# Nanobody design against a DUF3795 domain-containing protein

Target, from a Dehalococcoidia bacterium: MEGEHLAAVCGTYCGSCRIYRARHDIDRKNSERVLQRLSEQLNVPVELVTCEGCLHEGRSSIAFERCEVAQCAASKPGVSRCSDCPDFPCNLIIEHCNCGVPHYSDGLKNICRQQKIGIYEWCQEEYERIRCQFCGVSLDWYAQTCYRCGTKNATRITGFLKDRPPDYTHYRA

Starting nanobody (VHH): EVQLVESGGGVVQPGGSLRLSCVASRIDIRFLDMAWYRQTPGNQRDWLATIDDGDGTTYADSVKGRFTVSRDNAKNTVYLQMNSLRPEDTALYYCRDRILFYWGQGTLVTVSS

Backbone model:
């Protein structure tokens, strides 16, 4: 388990984020390739392609200042995330989760789960869910296969890939 | 600096059509989910439509069947085709990147008889 701060404000598990994984994966060559590709795709200098999550010290999320959900929680005393917020569910978080972006779409369900079992247990569930079933390395939301061993990622989000052929080489050397 | 610039707003009669454009600079929309929103005075911005990096589209129920989001990656531009416009569609229309969360400045659409 990599830390409770990976339970983002909006119900996203940051441990599944490609940016987070690229900075924390043990395969340095794969990480460097992923970061360089993200830098080119997002038109952001590679040294700025970094995110430790919106609840990490230093507010090191790549988009923290522009994310209305993260800013909302930061403005409310005693609220770290939407699962702590007495106004949940509100229009802001409902729209964020229902805006057609696949990796946000489970946010409302996740926040409800966090309220029922707590952040620690929820983060343990998410950590175990995203691990490669063969070799145990953590995989990002969209990885089709494990970058270490090639095993299929049984829990991948497929929405972004509905019109793309599978590309197992994206995550292997 | 990343910029998203909307255009194509204006005044139209009920039942009319408009096409909005959102031109991006210093960011490549090919790799982004792009979305359209609108805002009426005194209210929060409402999500309308999203186009993902594979051209998959989703729509809010209020505009489904009347609005179409599309893009032209060669022009780094996202479009919102709005048909069968109603007075309640009067709003300031924004485009937004849903990965890095940049906003455009908005373009005004007024639907009035």
């Amino acid at each position: 388990m990599e830390g409770e701060h990976l339970a983002a404000v909006c119900g996203t598990y940051c441990g599944s984020c490609r940016i987070y994984r690229a900075r924390h994966d043990i395969d340095r060559k794969n990480s460097e390739r992923v970061l360089q590709r993200l830098s080119e795709q997002l038109n952001v200098p590679v040294e700025l392609v970094t995110c430790e999550g919106c609840l990490h010290e230093g507010r090191s999320s790549i988009a923290f200042e522009r994310c209305e959900v993260a800013q909302c929680a930061a403005s409310k005393p005693g609220v770290s995330r939407c699962s702590d917020c007495p106004d949940f569910p509100c229009n802001l978080i409902i729209e964020h989760c229902n805006c057609g972006v696949p990796h946000y779409s489970d946010g409302l369900k996740n926040i409800c789960r966090q309220q029922k079992i707590g952040i620690y247990e929820w983060c343990q569930e998410e950590y175990e869910r995203i691990r490669c079933q063969f070799c145990g390395v953590s995989l990002d939301w969209y990885a089709q296969t494990c970058y270490r061993c090639g095993t299929k990622n049984a829990t991948r989000i497929t929405g972004f890939l509905k019109d793309r052929p599978p590309d197992y080489t994206h995550y292997r050397a | 600096e990343v910029q998203l610039v909307e255009s194509g707003g204006g005044v139209v009669q009920p039942g009319g059509s408009l096409r909005l454009s959102c031109v991006a600079s210093r960011i490549d929309i090919r790799f982004l989910d792009m979305a359209w929103y609108r805002q009426t005075p005194g209210n929060q911005r409402d999500w309308l439509a999203t186009i993902d990096d594979g051209d998959g589209t989703t729509y809010a129920d209020s505009v489904k069947g009347r609005f179409t989001v599309s893009r032209d990656n060669a022009k780094n531009t996202v479009y919102l085709q709005m048909n069968s416009l109603r007075p309640e569609d009067t709003a300031l229309y924004y485009c937004r990147d849903r990965i890095l969360f940049y906003w455009g400045q908005g373009t005004l659409v007024t639907v009035s008889s």

Numbering is sequential along each chain and follows no antibody scheme. The site included target residues Q41–V44, I62–E68 and E95–Y104, along with parts of the C-terminal region. All structures were computer models, and the binding outcomes were predicted from them rather than measured. Each round mutated the incumbent, meaning the best design so far.

## CDR2 and CDR3

In round 1, T50→A was predicted to impair binding. Neither the starting design nor this CDR2 variant could be placed reliably on the target, so no contacts explained the result. The mutation was dropped.

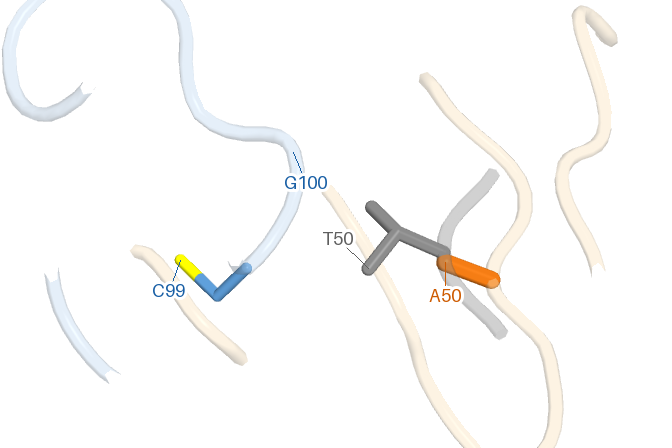
T50→A near target C99 and G100, with the old side chain gray, the new one orange and target residues blue. Only one of the repeated predictions is pictured each time, with dashes for its possible hydrogen bonds; some don't hold up in repeat predictions, and the text doesn't count them.

Under R98→L and F101→L in round 2, predicted affinity moved sharply upward. A well-defined complex appeared, with binder L98 against target V101 and binder L101 against target A63, R66 and C67. Leucine plausibly suited the nonpolar parts of these residues, though neither CDR3 mutation was tested alone. The variant became the incumbent.

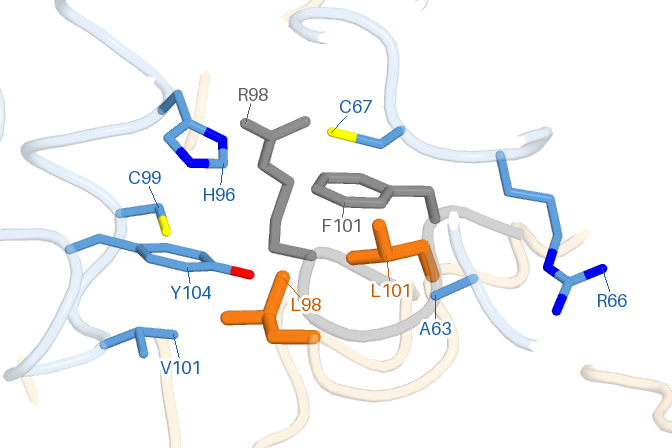
R98→L and F101→L with target A63, R66, C67 and V101.

## CDR1 and CDR3 at the nonpolar patches

In round 3, D33→F was an improvement in predicted binding and was kept. The CDR1 aspartate had only grazed target V101, whereas phenylalanine packed against target V101, P102 and L161. Covering this hydrophobic patch with a ring instead of a charge likely outweighed the lost packing between binder T58 and target L161.

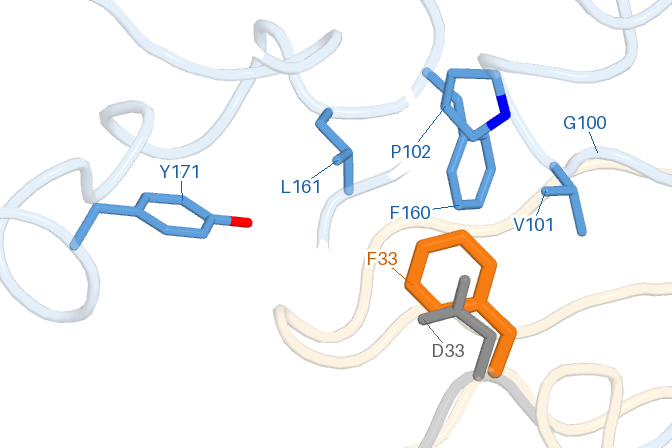
D33→F with target V101, P102 and L161.

In round 4, the L100→F variant's modelled affinity sank below the incumbent's, so leucine stayed. Both residues lay against target L42 and I62 and made a backbone hydrogen bond to target R66. Elsewhere, binder F31 and D53 gained contacts with target H170, but binder R26 lost its backbone hydrogen bond to target N43, and binder R45 its salt bridge to target E68. The larger ring may have disturbed the surrounding fit.

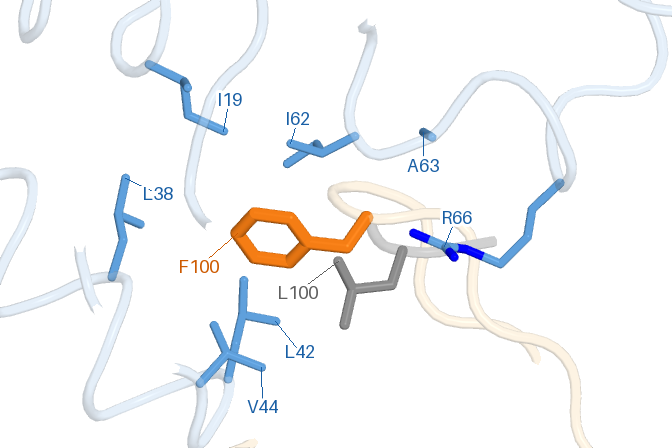
L100→F with target L42, I62 and R66.

## CDR2, CDR1 and the target's C-terminal region

Round 5 combined D52→T, G54→H and T58→R, which left predicted binding about the same. Position 52 gave up its packing against target L161, while position 58 moved from target F160 to G100. Binder H54 reached target H170 and hydrogen-bonded to the backbone of target D167, where glycine had offered little contact. Gains and losses may have cancelled, and the incumbent stayed.

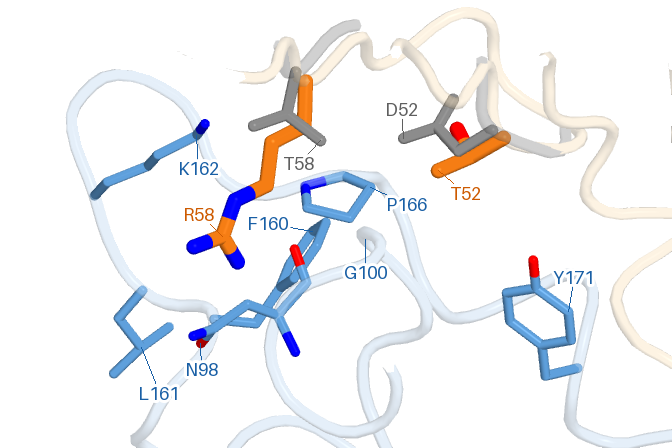
D52→T and T58→R with target G100, F160 and L161.

Under I27→Y, G54→D and T57→W in round 6, predicted affinity moved downward. Before and after, these positions only skimmed the target, near its L42, R164 and F160 respectively. The contacts offered no clear explanation, and the set was discarded.

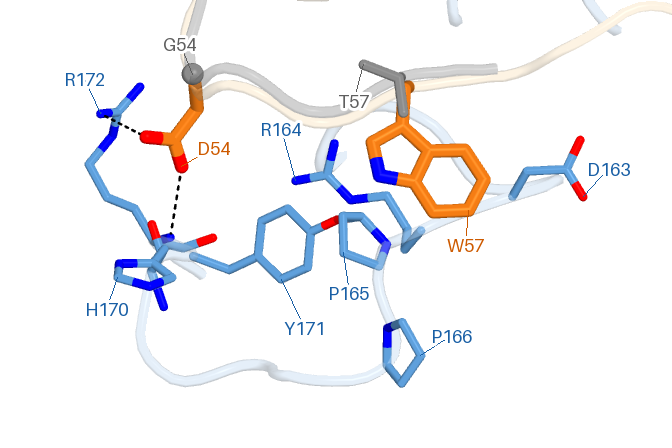
G54→D and T57→W with target D163, R164 and H170.

In round 7, T57→W alone was neither a gain nor a loss in predicted binding and was not kept. Threonine had brushed target F160, and tryptophan merely brushed target L161 as well. This suggested that the previous loss involved the mutations at 27 or 54.

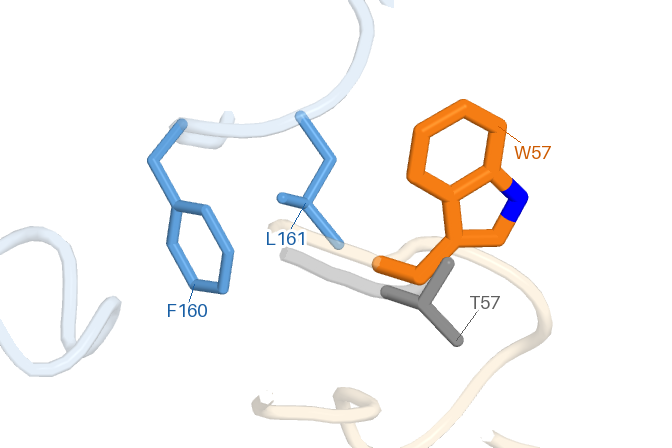
T57→W with target F160 and L161.

## The loops facing target L42, R66 and V101

In round 8, the variant carrying F31→S and I99→Y fell below the incumbent in modelled affinity and was set aside. Position 31 still rested on target Q41 and position 99 on target L42. Serine offers less packing surface than phenylalanine, but the unchanged partners left the cause open.

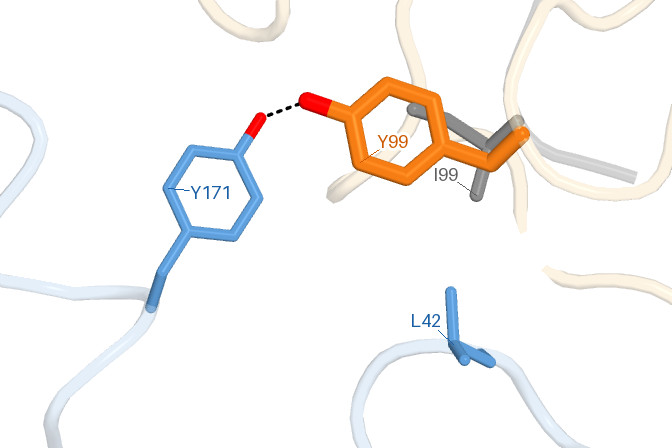
I99→Y with target L42 and Y171.

Round 9 introduced D28→N, L32→I and L98→K, which together improved predicted binding. Positions 28 and 32 remained in marginal contact with target Q41 and L42. Lysine lay against target V101 as leucine had, presumably through its hydrocarbon stem. Elsewhere, binder T50 and T58 settled against target G100, and binder R96 replaced binder R45 as the salt-bridge partner of target E68. These indirect changes may explain the gain, but no single mutation could be credited. All three were carried forward.

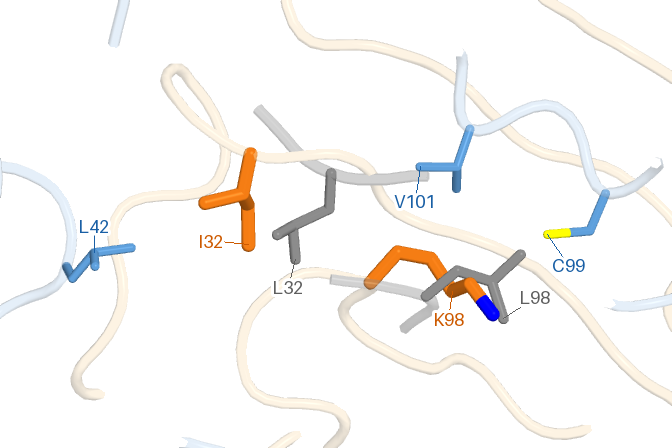
L32→I and L98→K with target L42, C99 and V101.

Under R96→Y, I99→L and L101→F in round 10, predicted affinity dropped steeply, and the incumbent stayed. Tyrosine lost both the arginine's salt bridge to target E68 and its hydrogen bond to the backbone of target R66. Binder L99 added target I19 to its packing, and binder F101 kept the leucine's partners. The binder also shifted, gaining CDR1 contacts around target Q41–V44 but losing others, including the salt bridge from its D52 to target R164. The broken polar contacts were a plausible cause.

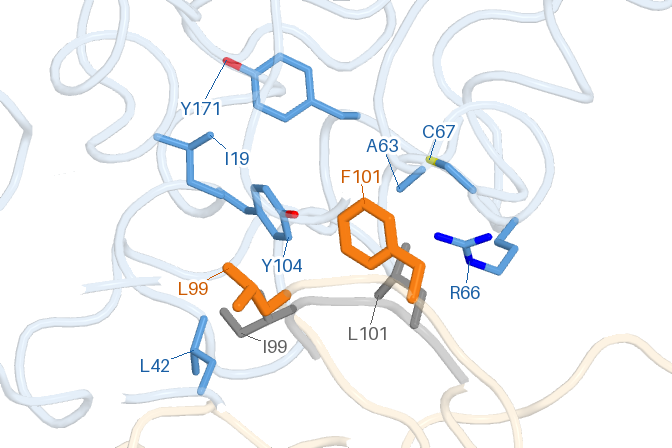
I99→L and L101→F with target I19, L42, A63, R66 and C67.

In round 11, F33→W with T50→S was a step backward in predicted binding and was dropped. Tryptophan retained the phenylalanine's contacts with target V101, P102 and Y171, reached target H103 and hydrogen-bonded to target Y171. Serine kept the hydrogen bond to the backbone of target C99 but lost threonine's packing against target G100. Either the missing methyl group or the bulkier ring could have offset the added contacts.

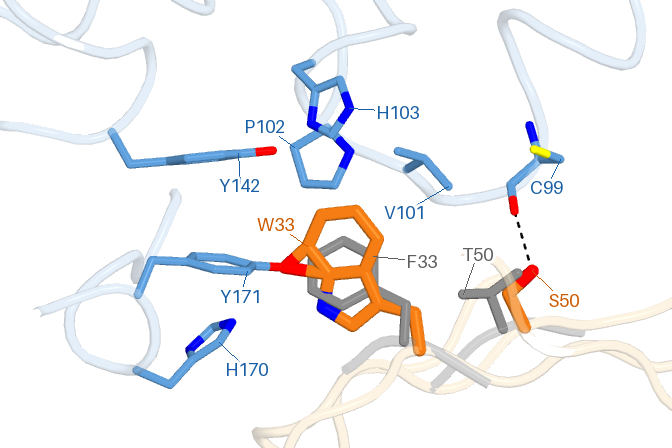
F33→W and T50→S with target C99, V101, P102, H103 and Y171.

In round 12, the variant with I27→D, K98→R and Y102→R sank far below the incumbent in expected affinity and was discarded. Binder I27 had sat loosely by target L42 and N43, with binder K98 against target V101 and binder Y102 against target R66. Afterwards, no dependable binding arrangement remained. Arginine at 102 may have been repelled by target R66, and arginine at 98 had also been present in the poorly placed starting design, but neither effect was isolated.

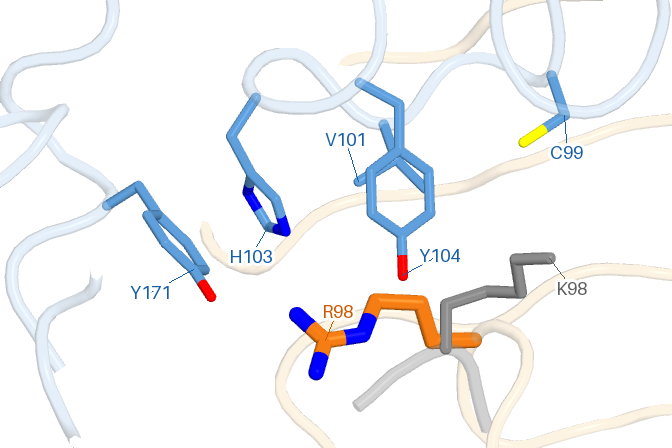
K98→R, overlaid on the earlier design's pose, with target C99, V101 and Y104.

Round 13 brought I27→S, N28→Y and F33→I, which impaired predicted binding and were not kept. Positions 27 and 28 had little contact before or after. Isoleucine at 33 held on to target V101 but lost target P102 and Y171, suggesting that it could not span the patch as the ring had. The salt bridge from binder D52 to target R164 also disappeared.

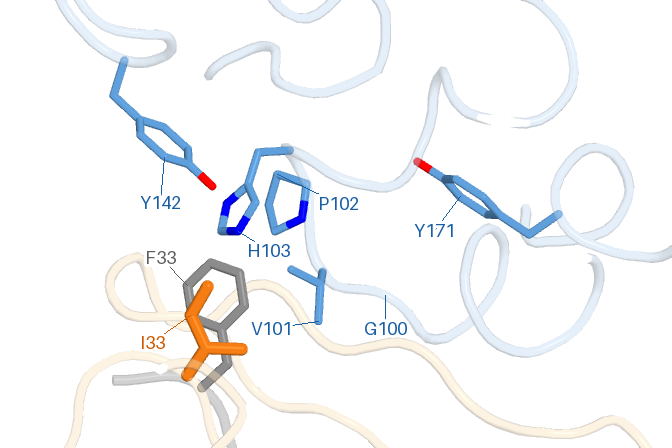
F33→I with target V101, P102 and Y171.

Under I99→Y alone in round 14, predicted affinity hardly moved, so isoleucine stayed. Tyrosine extended the packing from target L42 to I19 and I62 and hydrogen-bonded to the backbone of target L48. CDR1 gained contacts nearby, although binder R26 lost its bond to target N43. The neutral result pointed toward F31→S as the liability in round 8, though the incumbent had changed since then.

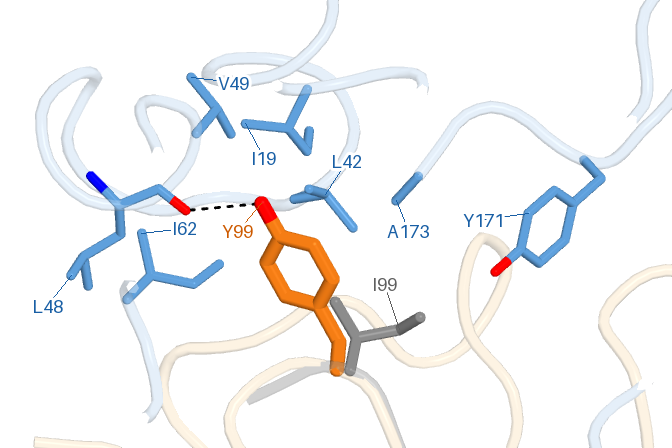
I99→Y with target I19, L42, L48 and I62.

In round 15, R96→F was a large step backward in predicted binding and was rejected. Phenylalanine found no stable target contact, and its ring could replace neither the salt bridge to target E68 nor the hydrogen bond to the backbone of target R66. Binder R45 paired with target E68 again, apparently without compensating. Losing R96 could therefore have accounted for much of the drop in round 10.

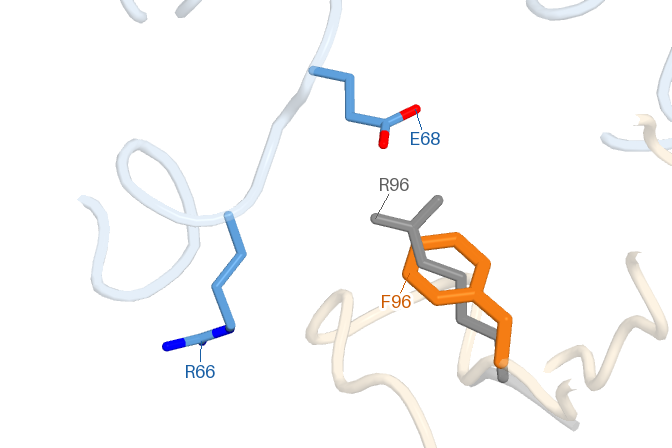
R96→F with target R66 and E68.

In round 16, the variant with F31→W and I32→L stayed about level with the incumbent in modelled affinity and was not adopted. Tryptophan kept the contact with target Q41 and added target H170, while position 32 still only grazed target L42. Both positions seemed to tolerate these conservative swaps.

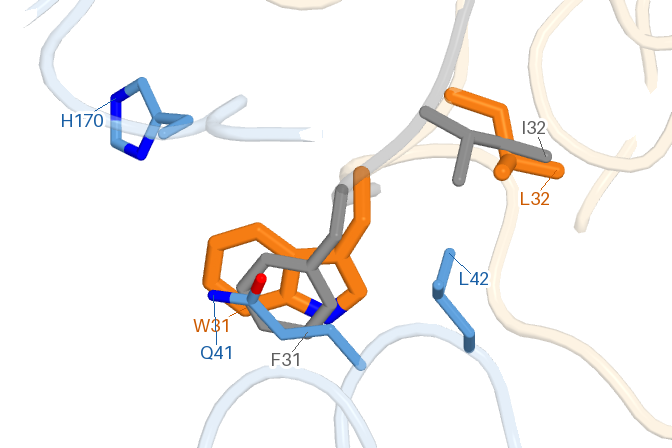
F31→W and I32→L with target Q41, L42 and H170.

## The whole interface

The best design came from round 9 and was predicted to bind far better than the start. Its net mutations were D28→N, L32→I, D33→F, R98→K and F101→L.

Final sequence: EVQLVESGGGVVQPGGSLRLSCVASRINIRFIFMAWYRQTPGNQRDWLATIDDGDGTTYADSVKGRFTVSRDNAKNTVYLQMNSLRPEDTALYYCRDKILLYWGQGTLVTVSS

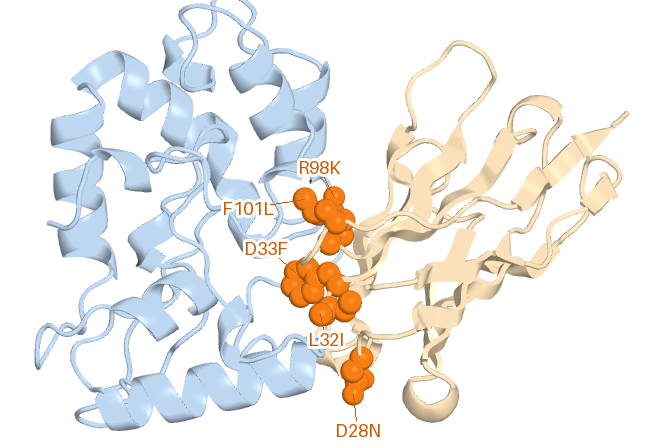
The final complex, with the target pale blue, the binder pale orange and side chains that differ from the start as orange spheres.

The predictions most clearly favored two binder residues: phenylalanine at 33, covering target V101, P102 and Y171, and arginine at 96, engaging target E68 and the backbone of target R66. Leucine was preferred to phenylalanine at 100, beside target I62. Evidence from combined mutations supported leucine at 101 against target A63, R66 and C67, lysine or leucine at 98, and an aromatic residue at 31. The favored model also retained binder T50 against target C99 and G100, and salt bridges from binder D52, D61 and K64 to target R164, K162 and D163 respectively.

The predictions argued against aspartate at 33 and an aromatic replacement at 96, and less certainly against arginine at 98 or 102. Larger rings at 57 and 99 brought no predicted benefit, even where they added contacts.